# Editing a minibinder against a LUD domain-containing protein

Our target was a LUD domain-containing protein from Flavobacteriales.

Target sequence: MSFWKNLFNSKKEPRDEKSQSPFMPKKKDPVEIAFAHNFTEKGGRFLFTESKKDSKKFFKKILEENNFKKSDVFTLDQEISMFFEIDFTEELFILKKKKIAFIKCEFLIANTGGILISSNQIKNLNLSQLPEYIIVEAKINQFANDVSEGMSKIKAFYSKNLPSNITTLNAKNNDKESDFLSHGNSSKNIYLLLQ

Starting binder: MDELYKKLVKGNEDLGKEGQKLAIRIFSLIVQFMRYDLKLKYAPENFEELSLEEKVKVVDKAEKELKEFQEKLEKENQ

A model of the two together, with the target as the first chain:
């Protein structure tokens, strides 16, 4: 809670609503709220917590909901592997047997509800090589209004070691929303763990 | 206020459809109350153990408080 409180105190001055951009005449929701709405409208599942202990509880609930075991999960992140006690592997033959990936992200994109990821999170894999289920761990400071802002933040943060293969991960609609839904390579069953 | 936020966060563990609708409302409240530095007046002792219907009533009250604050802020800026 104190990290979230400090972050919001540094970001927001509600006293001057008139100084919101003059090039955006209508009021808009905070970036965090806009993301949450758009992400869940696409079918994403949203869990948030202040505590790493609660993250393990949510992970367990995700596995139970889908009747998955820890052995069905892989990650490409050493911290996630150690903390959640799941396989750290890029081996394609092993990945074919995995049912759910557990990764981090670059930014949560508010205007679309999409999740921006790069080679920093999925290494040499592409979206079609990821399983249909993905757990994404993110922090409350990883919101961006749109992809353009997300790209600018990536450039500023990584300056000398820019990641490659920057792409958008999209939550999968519930299967009955058939006509506009894309079951293409970018649409996944996503659980977002926000900290 | 820290204790109230912890109670509200714990109440969002439901992955079901109705639980997710409530979780979004709770998240919205937390974000907005923190950005406005508001304190919730209503803090049930065991929010996470309440029924879904009871949780909805708590959230309804908190959203009303937020709406009243936002209306005051708009009048002050006119």
């Amino acid at each position: 809670m104190s990290f979230w409180k400090n972050l919001f105190n540094s970001k927001k001055e509600p006293r001057d609503e008139k100084s919101q951009s003059p090039f955006m005449p209508k009021k808009k929701d905070p970036v965090e709220i806009a993301f949450a709405h758009n992400f869940t409208e696409k079918g994403g599942r949203f869990l948030f917590t202040e505590s790493k202990k609660d993250s393990k509880k949510f992970f367990k609930k995700i596995l139970e909901e889908n009747n998955f075991k820890k052995s069905d999960v892989f990650t490409l992140d050493q911290e996630i592997s150690m903390f959640f006690e799941i396989d750290f592997t890029e081996e394609l033959f092993i990945l074919k047997k995995k049912k759910i990936a557990f990764i981090k992200c670059e930014f949560l994109i508010a205007n679309t509800g999409g999740i921006l990821i790069s080679s920093n999170q999925i290494k040499n894999l592409n979206l079609s090589q990821l399983p249909e289920y993905i757990i994404v761990e993110a922090k409350i400071n990883q919101f961006a209004n749109d992809v353009s802002e997300g790209m600018s933040k990536i450039k500023a943060f990584y300056s000398k070691n820019l990641p490659s293969n920057i792409t958008t991960l999209n939550a999968k609609n519930n299967d009955k929303e058939s006509d506009f839904l894309s079951h293409g390579n970018s649409s996944k069953n996503i659980y977002l763990l926000l900290q | 206020m820290d204790e109230l936020y912890k109670k509200l966060v714990k109440g969002n563990e439901d992955l079901g459809k109705e639980g997710q609708k409530l979780a979004i409302r709770i998240f919205s409240l937390i974000v907005q109350f923190m950005r406005y530095d508001l304190k919730l007046k209503y803090a049930p002792e065991n929010f996470e153990e309440l029924s879904l219907e009871e949780k909805v009533k708590v959230v309804d009250k908190a959203e009303k408080e937020l709406k009243e604050f936002q209306e005051k802020l708009e009048k002050e800026n006119q």

Every structure and binding verdict here came from computation, not measurement.

## 1. Val9 to Trp and Ile30 to Trp

We began with two enlargements in the binder: Val9, which lay against the target's Phe48 and Thr49, and Ile30, which touched its Trp4. This candidate was predicted to bind worse than the start. Trp9 kept only Phe48, and Trp30 found no new partner. The rings may have fitted poorly, though neither edit could be blamed alone.

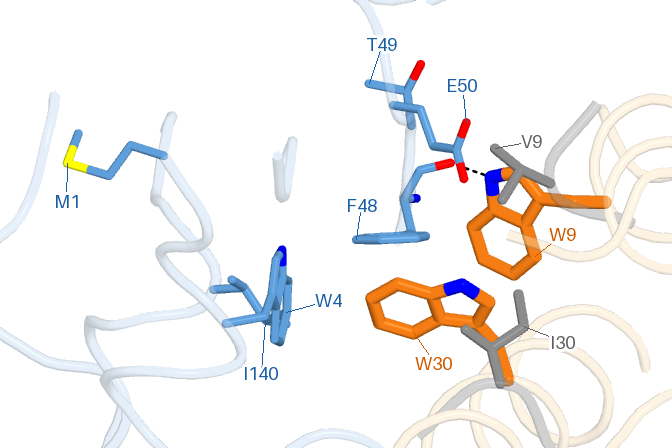
Val9 to Trp and Ile30 to Trp near target Trp4, Phe48 and Thr49, with old side chains gray, new ones orange and target residues blue. Only one of the repeated predictions is pictured each time, with dashes for its possible hydrogen bonds; the text counts only contacts that most of the models share.

## 2. Met34 to Lys

Met34, on the binder's second helix, rested against the target's Trp4, Lys5 and Phe8. Lysine was predicted to be harmless, but the start remained the current lead. Lys34 touched target Leu7 and Phe8, so its long hydrocarbon stem perhaps stood in for methionine.

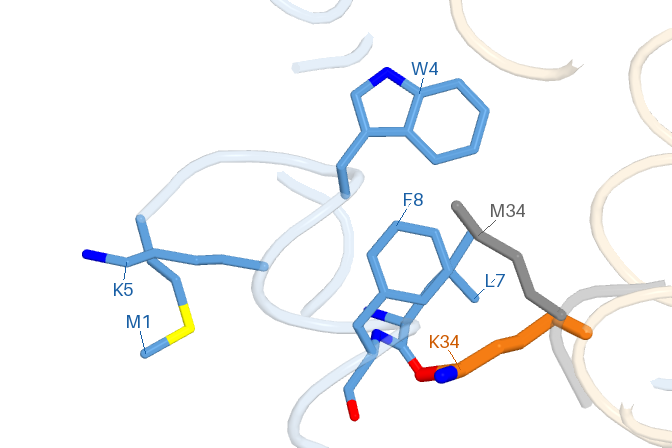
Met34 to Lys beside target Trp4, Lys5, Leu7 and Phe8.

## 3. Phe27 to Leu

On the same helix, Phe27 nestled among the target's Trp4, Glu32, Ala36, Phe46, Phe48, Ile140 and Leu194. The predicted effect of leucine was strongly negative. The binder could no longer be placed reliably, suggesting that this largely hydrophobic pocket needed more than a smaller, nonaromatic side chain could supply.

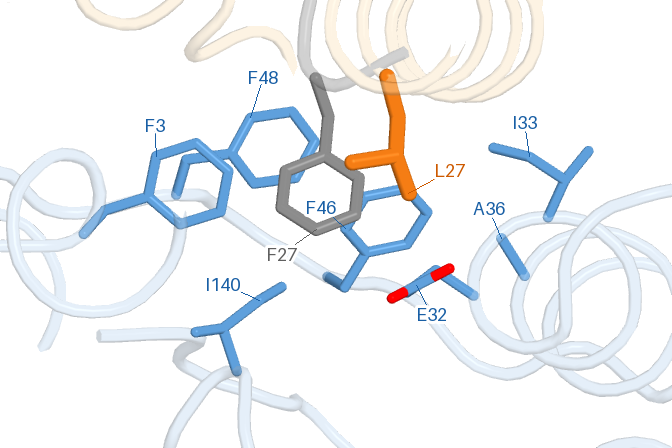
Phe27 to Leu among target Ala36, Phe46, Phe48 and Ile140.

## 4. Tyr36 to Asp

Farther along, Tyr36 had no consistent partner on the target. With aspartate, predicted binding stayed about level, and the edit was not kept. Asp36 formed a salt bridge with target Arg15, but lost packing elsewhere may have offset it.

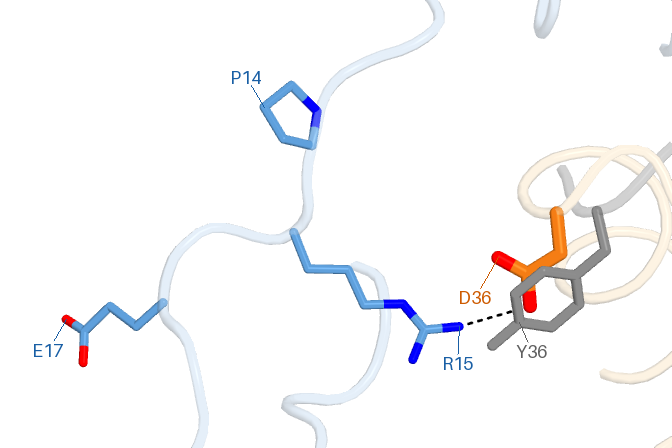
Tyr36 to Asp near target Pro14, Arg15 and Glu17.

## 5. Ile24 to Val

Next came the removal of one carbon from Ile24, which met the target's Ala36, Thr40 and Phe46 from the second helix. This candidate was predicted to bind better and became the current lead. Val24 retained Ala36 and Thr40. No added contact explained the gain; perhaps the smaller group sat more comfortably against the target's helix.

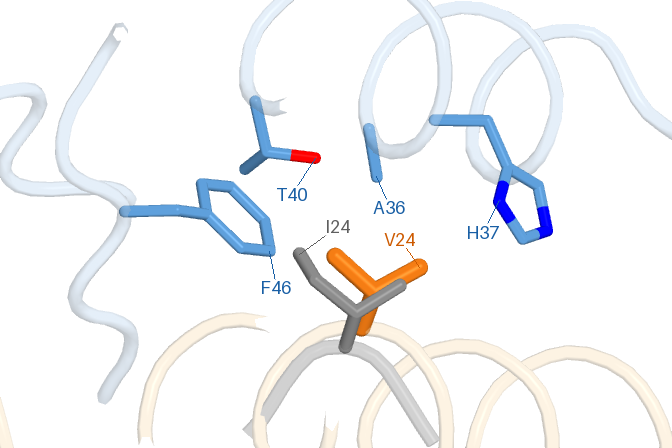
Ile24 to Val facing target Ala36, His37, Thr40 and Phe46.

## 6. Val9 to Trp and Lys10 to His

Back on the binder's first helix, Val9 touched target Phe48 and Thr49, while Lys10 grazed target Asp54. The predicted effect was neutral, and the current lead stood. Trp9 added the target's Trp4 and Glu50, and His10 brushed its Lys57. Tryptophan thus seemed tolerable here, casting some suspicion on Trp30 in the first candidate, although the backgrounds differed.

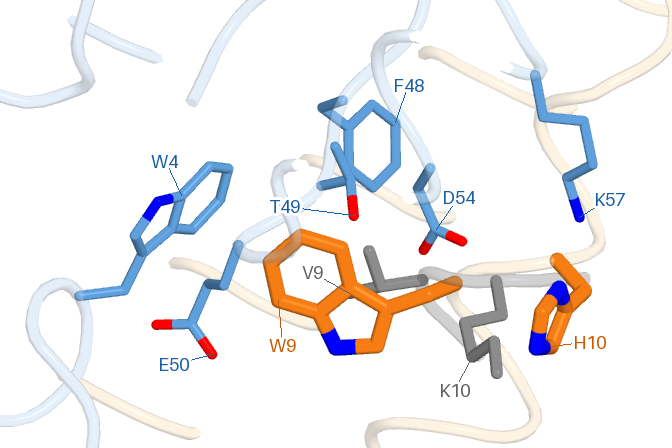
Val9 to Trp and Lys10 to His near target Trp4, Phe48, Asp54 and Lys57.

## 7. Asn12 to Ala and Arg35 to Tyr

In the current lead, loop residue Asn12 skimmed target Leu47. Arg35, on the second helix, touched the target's Phe8, Lys11 and Pro30 and formed a salt bridge with its Glu32. Together, the edits were predicted to be very harmful. Ala12 still skimmed Leu47, but Tyr35 lay against target Pro22 and Phe23 instead. Losing the charge pair plausibly mattered, though the edits were not separated.

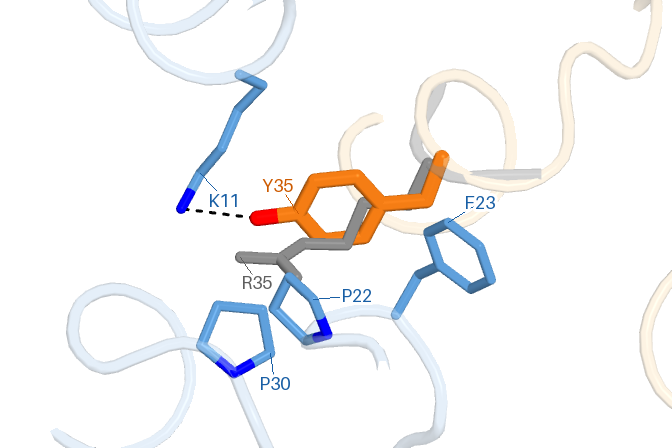
Arg35 to Tyr, with the old binder overlaid on the new pose, near target Lys11, Pro22, Phe23 and Pro30.

## 8. Val9 to Met

We returned to Val9, still beside the target's Phe48 and Thr49. Methionine was predicted to be helpful and joined Val24 in the current lead. It reached target Trp4, Phe48 and Glu50, while binder Asn12 gained a hydrogen bond to the Phe48 backbone. Since tryptophan had reached those residues without a net benefit, flexibility may have counted as well as length.

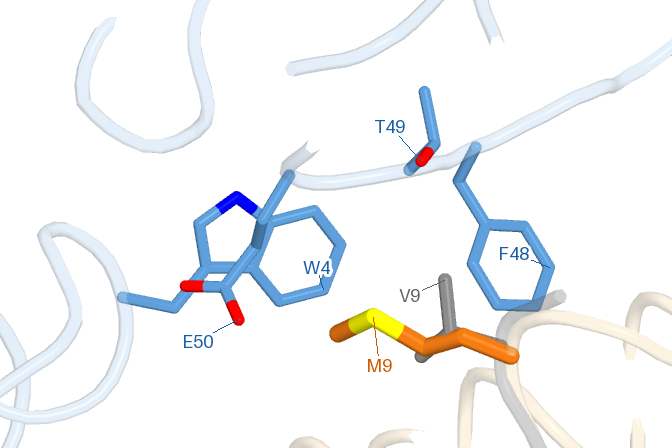
Val9 to Met among target Trp4, Phe48, Thr49 and Glu50.

## 9. Gln32 to Trp

Gln32, on the second helix, leaned on target Ile33. The tryptophan candidate was predicted to bind about equally well and was set aside. Its ring also covered target Glu13 and Pro30, but that extra surface apparently offered little.

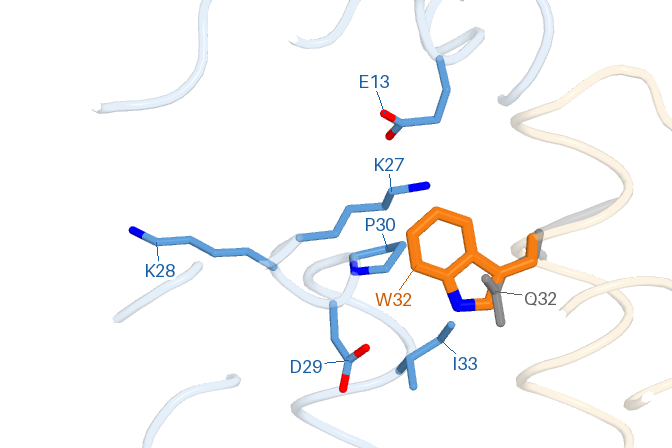
Gln32 to Trp beside target Glu13, Pro30 and Ile33.

## 10. Val24 to Ser and Asp37 to Gln

Val24 sat against target Ala36 and Thr40, whereas the binder's loop residue Asp37 made no lasting contact. This pair was predicted to bind far worse. Ser24 only grazed the target's helix, and Gln37 scarcely reached its Asn9 and Lys12. Lost hydrophobic packing at position 24 was a likely cause, though an unproven one.

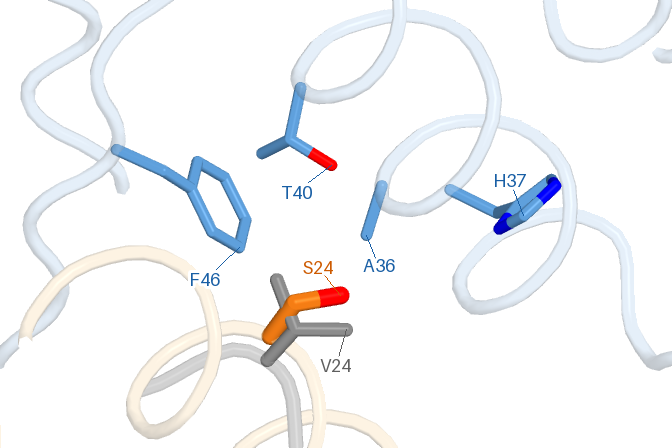
Val24 to Ser facing target Ala36, His37, Thr40 and Phe46.

## 11. Met9 to Gln and Tyr36 to Ser

Met9 spanned the target's Trp4, Phe48 and Glu50, and Tyr36 now touched its Glu13. Here the predicted effect was sharply negative. Gln9 lost Trp4, and Ser36 had no regular partner. Because position 36 had earlier tolerated aspartate, the likelier culprit was glutamine's polar amide on an aromatic patch.

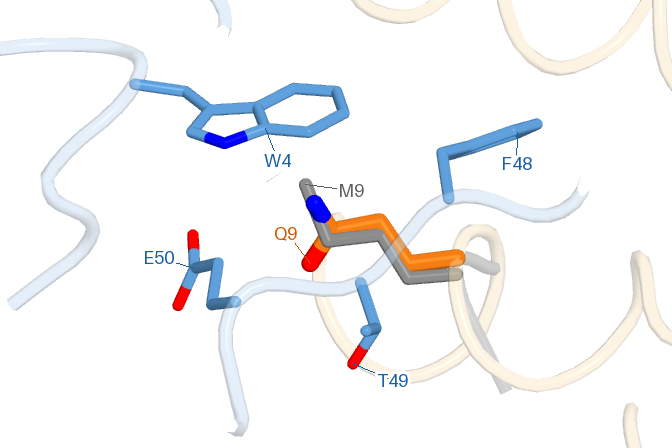
Met9 to Gln near target Trp4, Phe48 and Glu50.

## 12. Met34 to Arg and Glu74 to Asp

Met34 contacted target Trp4 and Phe8, while Glu74, on the binder's third helix, paired with target Lys27. The combination was predicted to be harmful. Arg34 kept only Phe8, and the shorter Asp74 lost the salt bridge. Either loss could have contributed, but lysine's earlier tolerance at position 34 argued against blaming positive charge alone.

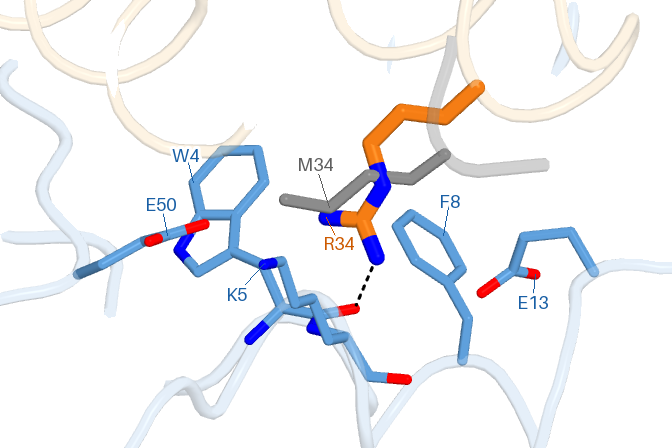
Met34 to Arg beside target Trp4, Lys5 and Phe8.

## 13. Tyr5 to Leu and Glu13 to Asp

Tyr5, on the first helix, had no settled target contact. In the following loop, Glu13 formed a salt bridge with target Lys57 and touched its Phe58 and Lys61. The predicted effect was positive, and both edits entered the current lead. Leu5 also lacked a partner, while Asp13 traded those contacts for a backbone hydrogen bond to Lys61. Binder Met1 gained target Trp4 and Glu50, so this end of the binder may have settled better, through either edit or both.

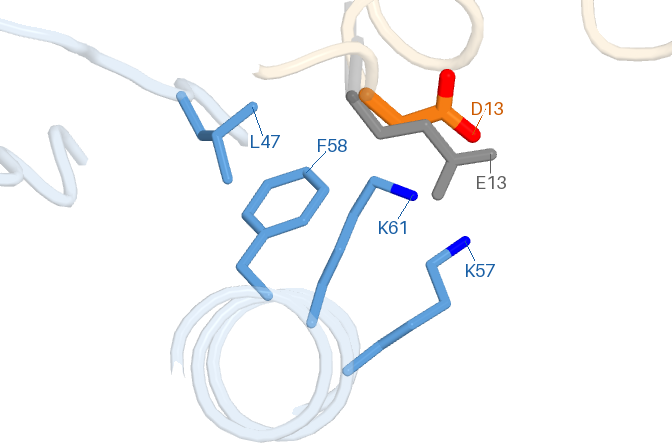
Glu13 to Asp near target Lys57, Phe58 and Lys61.

## 14. Asn12 to Leu and Leu15 to Arg

In that loop, Asn12 hydrogen-bonded to the backbone of target Phe48. Leu15 tucked against the target's Leu47, Lys61, Ile62, Glu65 and Tyr191, with a backbone hydrogen bond to its Arg45. The candidate was predicted to bind much worse. Both hydrogen bonds vanished, and Leu12 merely brushed target Phe58. Arg15 paired with Glu65 but lost Ile62 and approached the positive Lys61. One salt bridge apparently could not repay those costs.

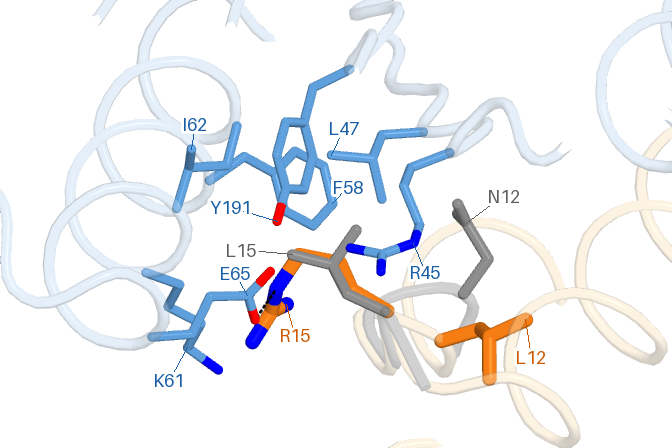
Asn12 to Leu and Leu15 to Arg among target Leu47, Phe58, Lys61 and Glu65.

## 15. Asp14 to Thr

The binder's neighboring Asp14 made only glancing contact with target Leu47 and Lys61. Threonine was predicted to be harmless, leaving the current lead in place. It just grazed Leu47, consistent with a peripheral role.

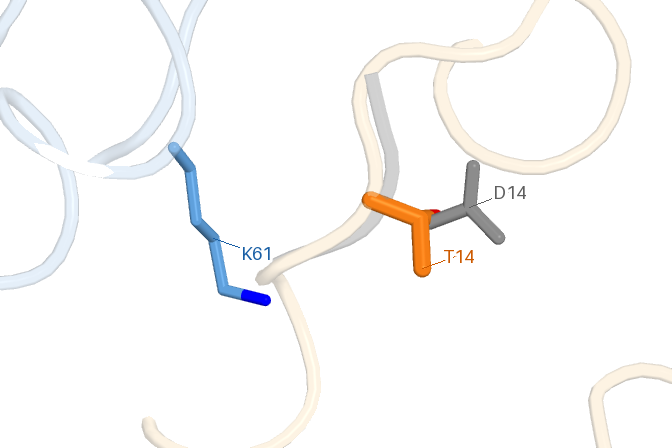
Asp14 to Thr beside target Lys61.

## 16. Asp13 to Ser

Asp13 held target Lys61 through a backbone hydrogen bond. The predicted effect of serine was negligible, and aspartate stayed. Ser13 rested against Lys61, suggesting that a negative charge was unnecessary here.

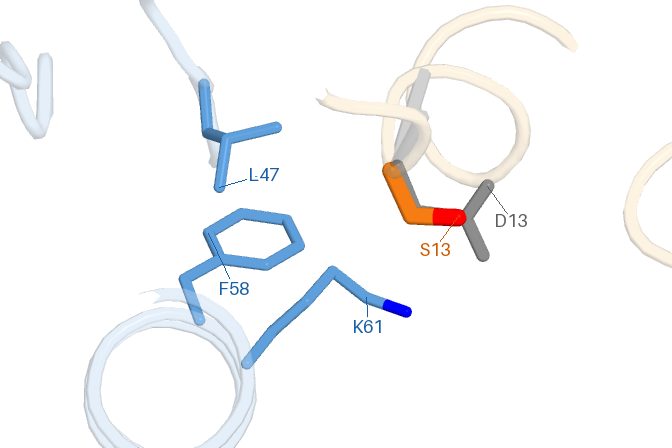
Asp13 to Ser near target Leu47, Phe58 and Lys61.

## What the predictions favored

Candidate 13 was the overall best, predicted to bind far better than the start, with a confidently modelled interface. It carried Tyr5 to Leu, Val9 to Met, Glu13 to Asp and Ile24 to Val.

Final binder: MDELLKKLMKGNDDLGKEGQKLAVRIFSLIVQFMRYDLKLKYAPENFEELSLEEKVKVVDKAEKELKEFQEKLEKENQ

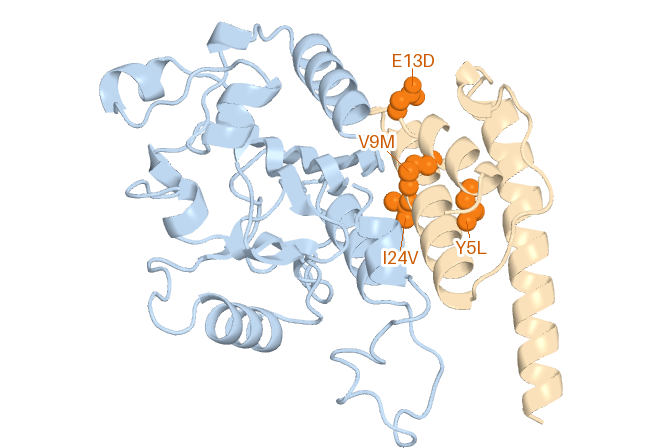
The final complex, with the target pale blue, the binder pale orange and side chains that differ from the start as orange spheres.

So what did this target want? The predictions favored a large aromatic at binder position 27, in the pocket around target Phe46 and Phe48. They also favored compact, hydrophobic valine at 24 and flexible methionine at 9, reaching target Trp4. Single edits supported all three.

Paired edits suggested, less firmly, keeping the binder's Asn12 for hydrogen bonding, Leu15 for hydrophobic packing and Arg35 for its salt bridge to target Glu32. Binder positions 13, 14, 32 and 36 allowed some freedom, and 34 accepted lysine.

The predictions argued against shrinking Phe27 and, more tentatively, against polar side chains at 9 and 24, arginine at 15 and tryptophan at 30. Extra bulk or a new salt bridge was no guarantee of better predicted binding.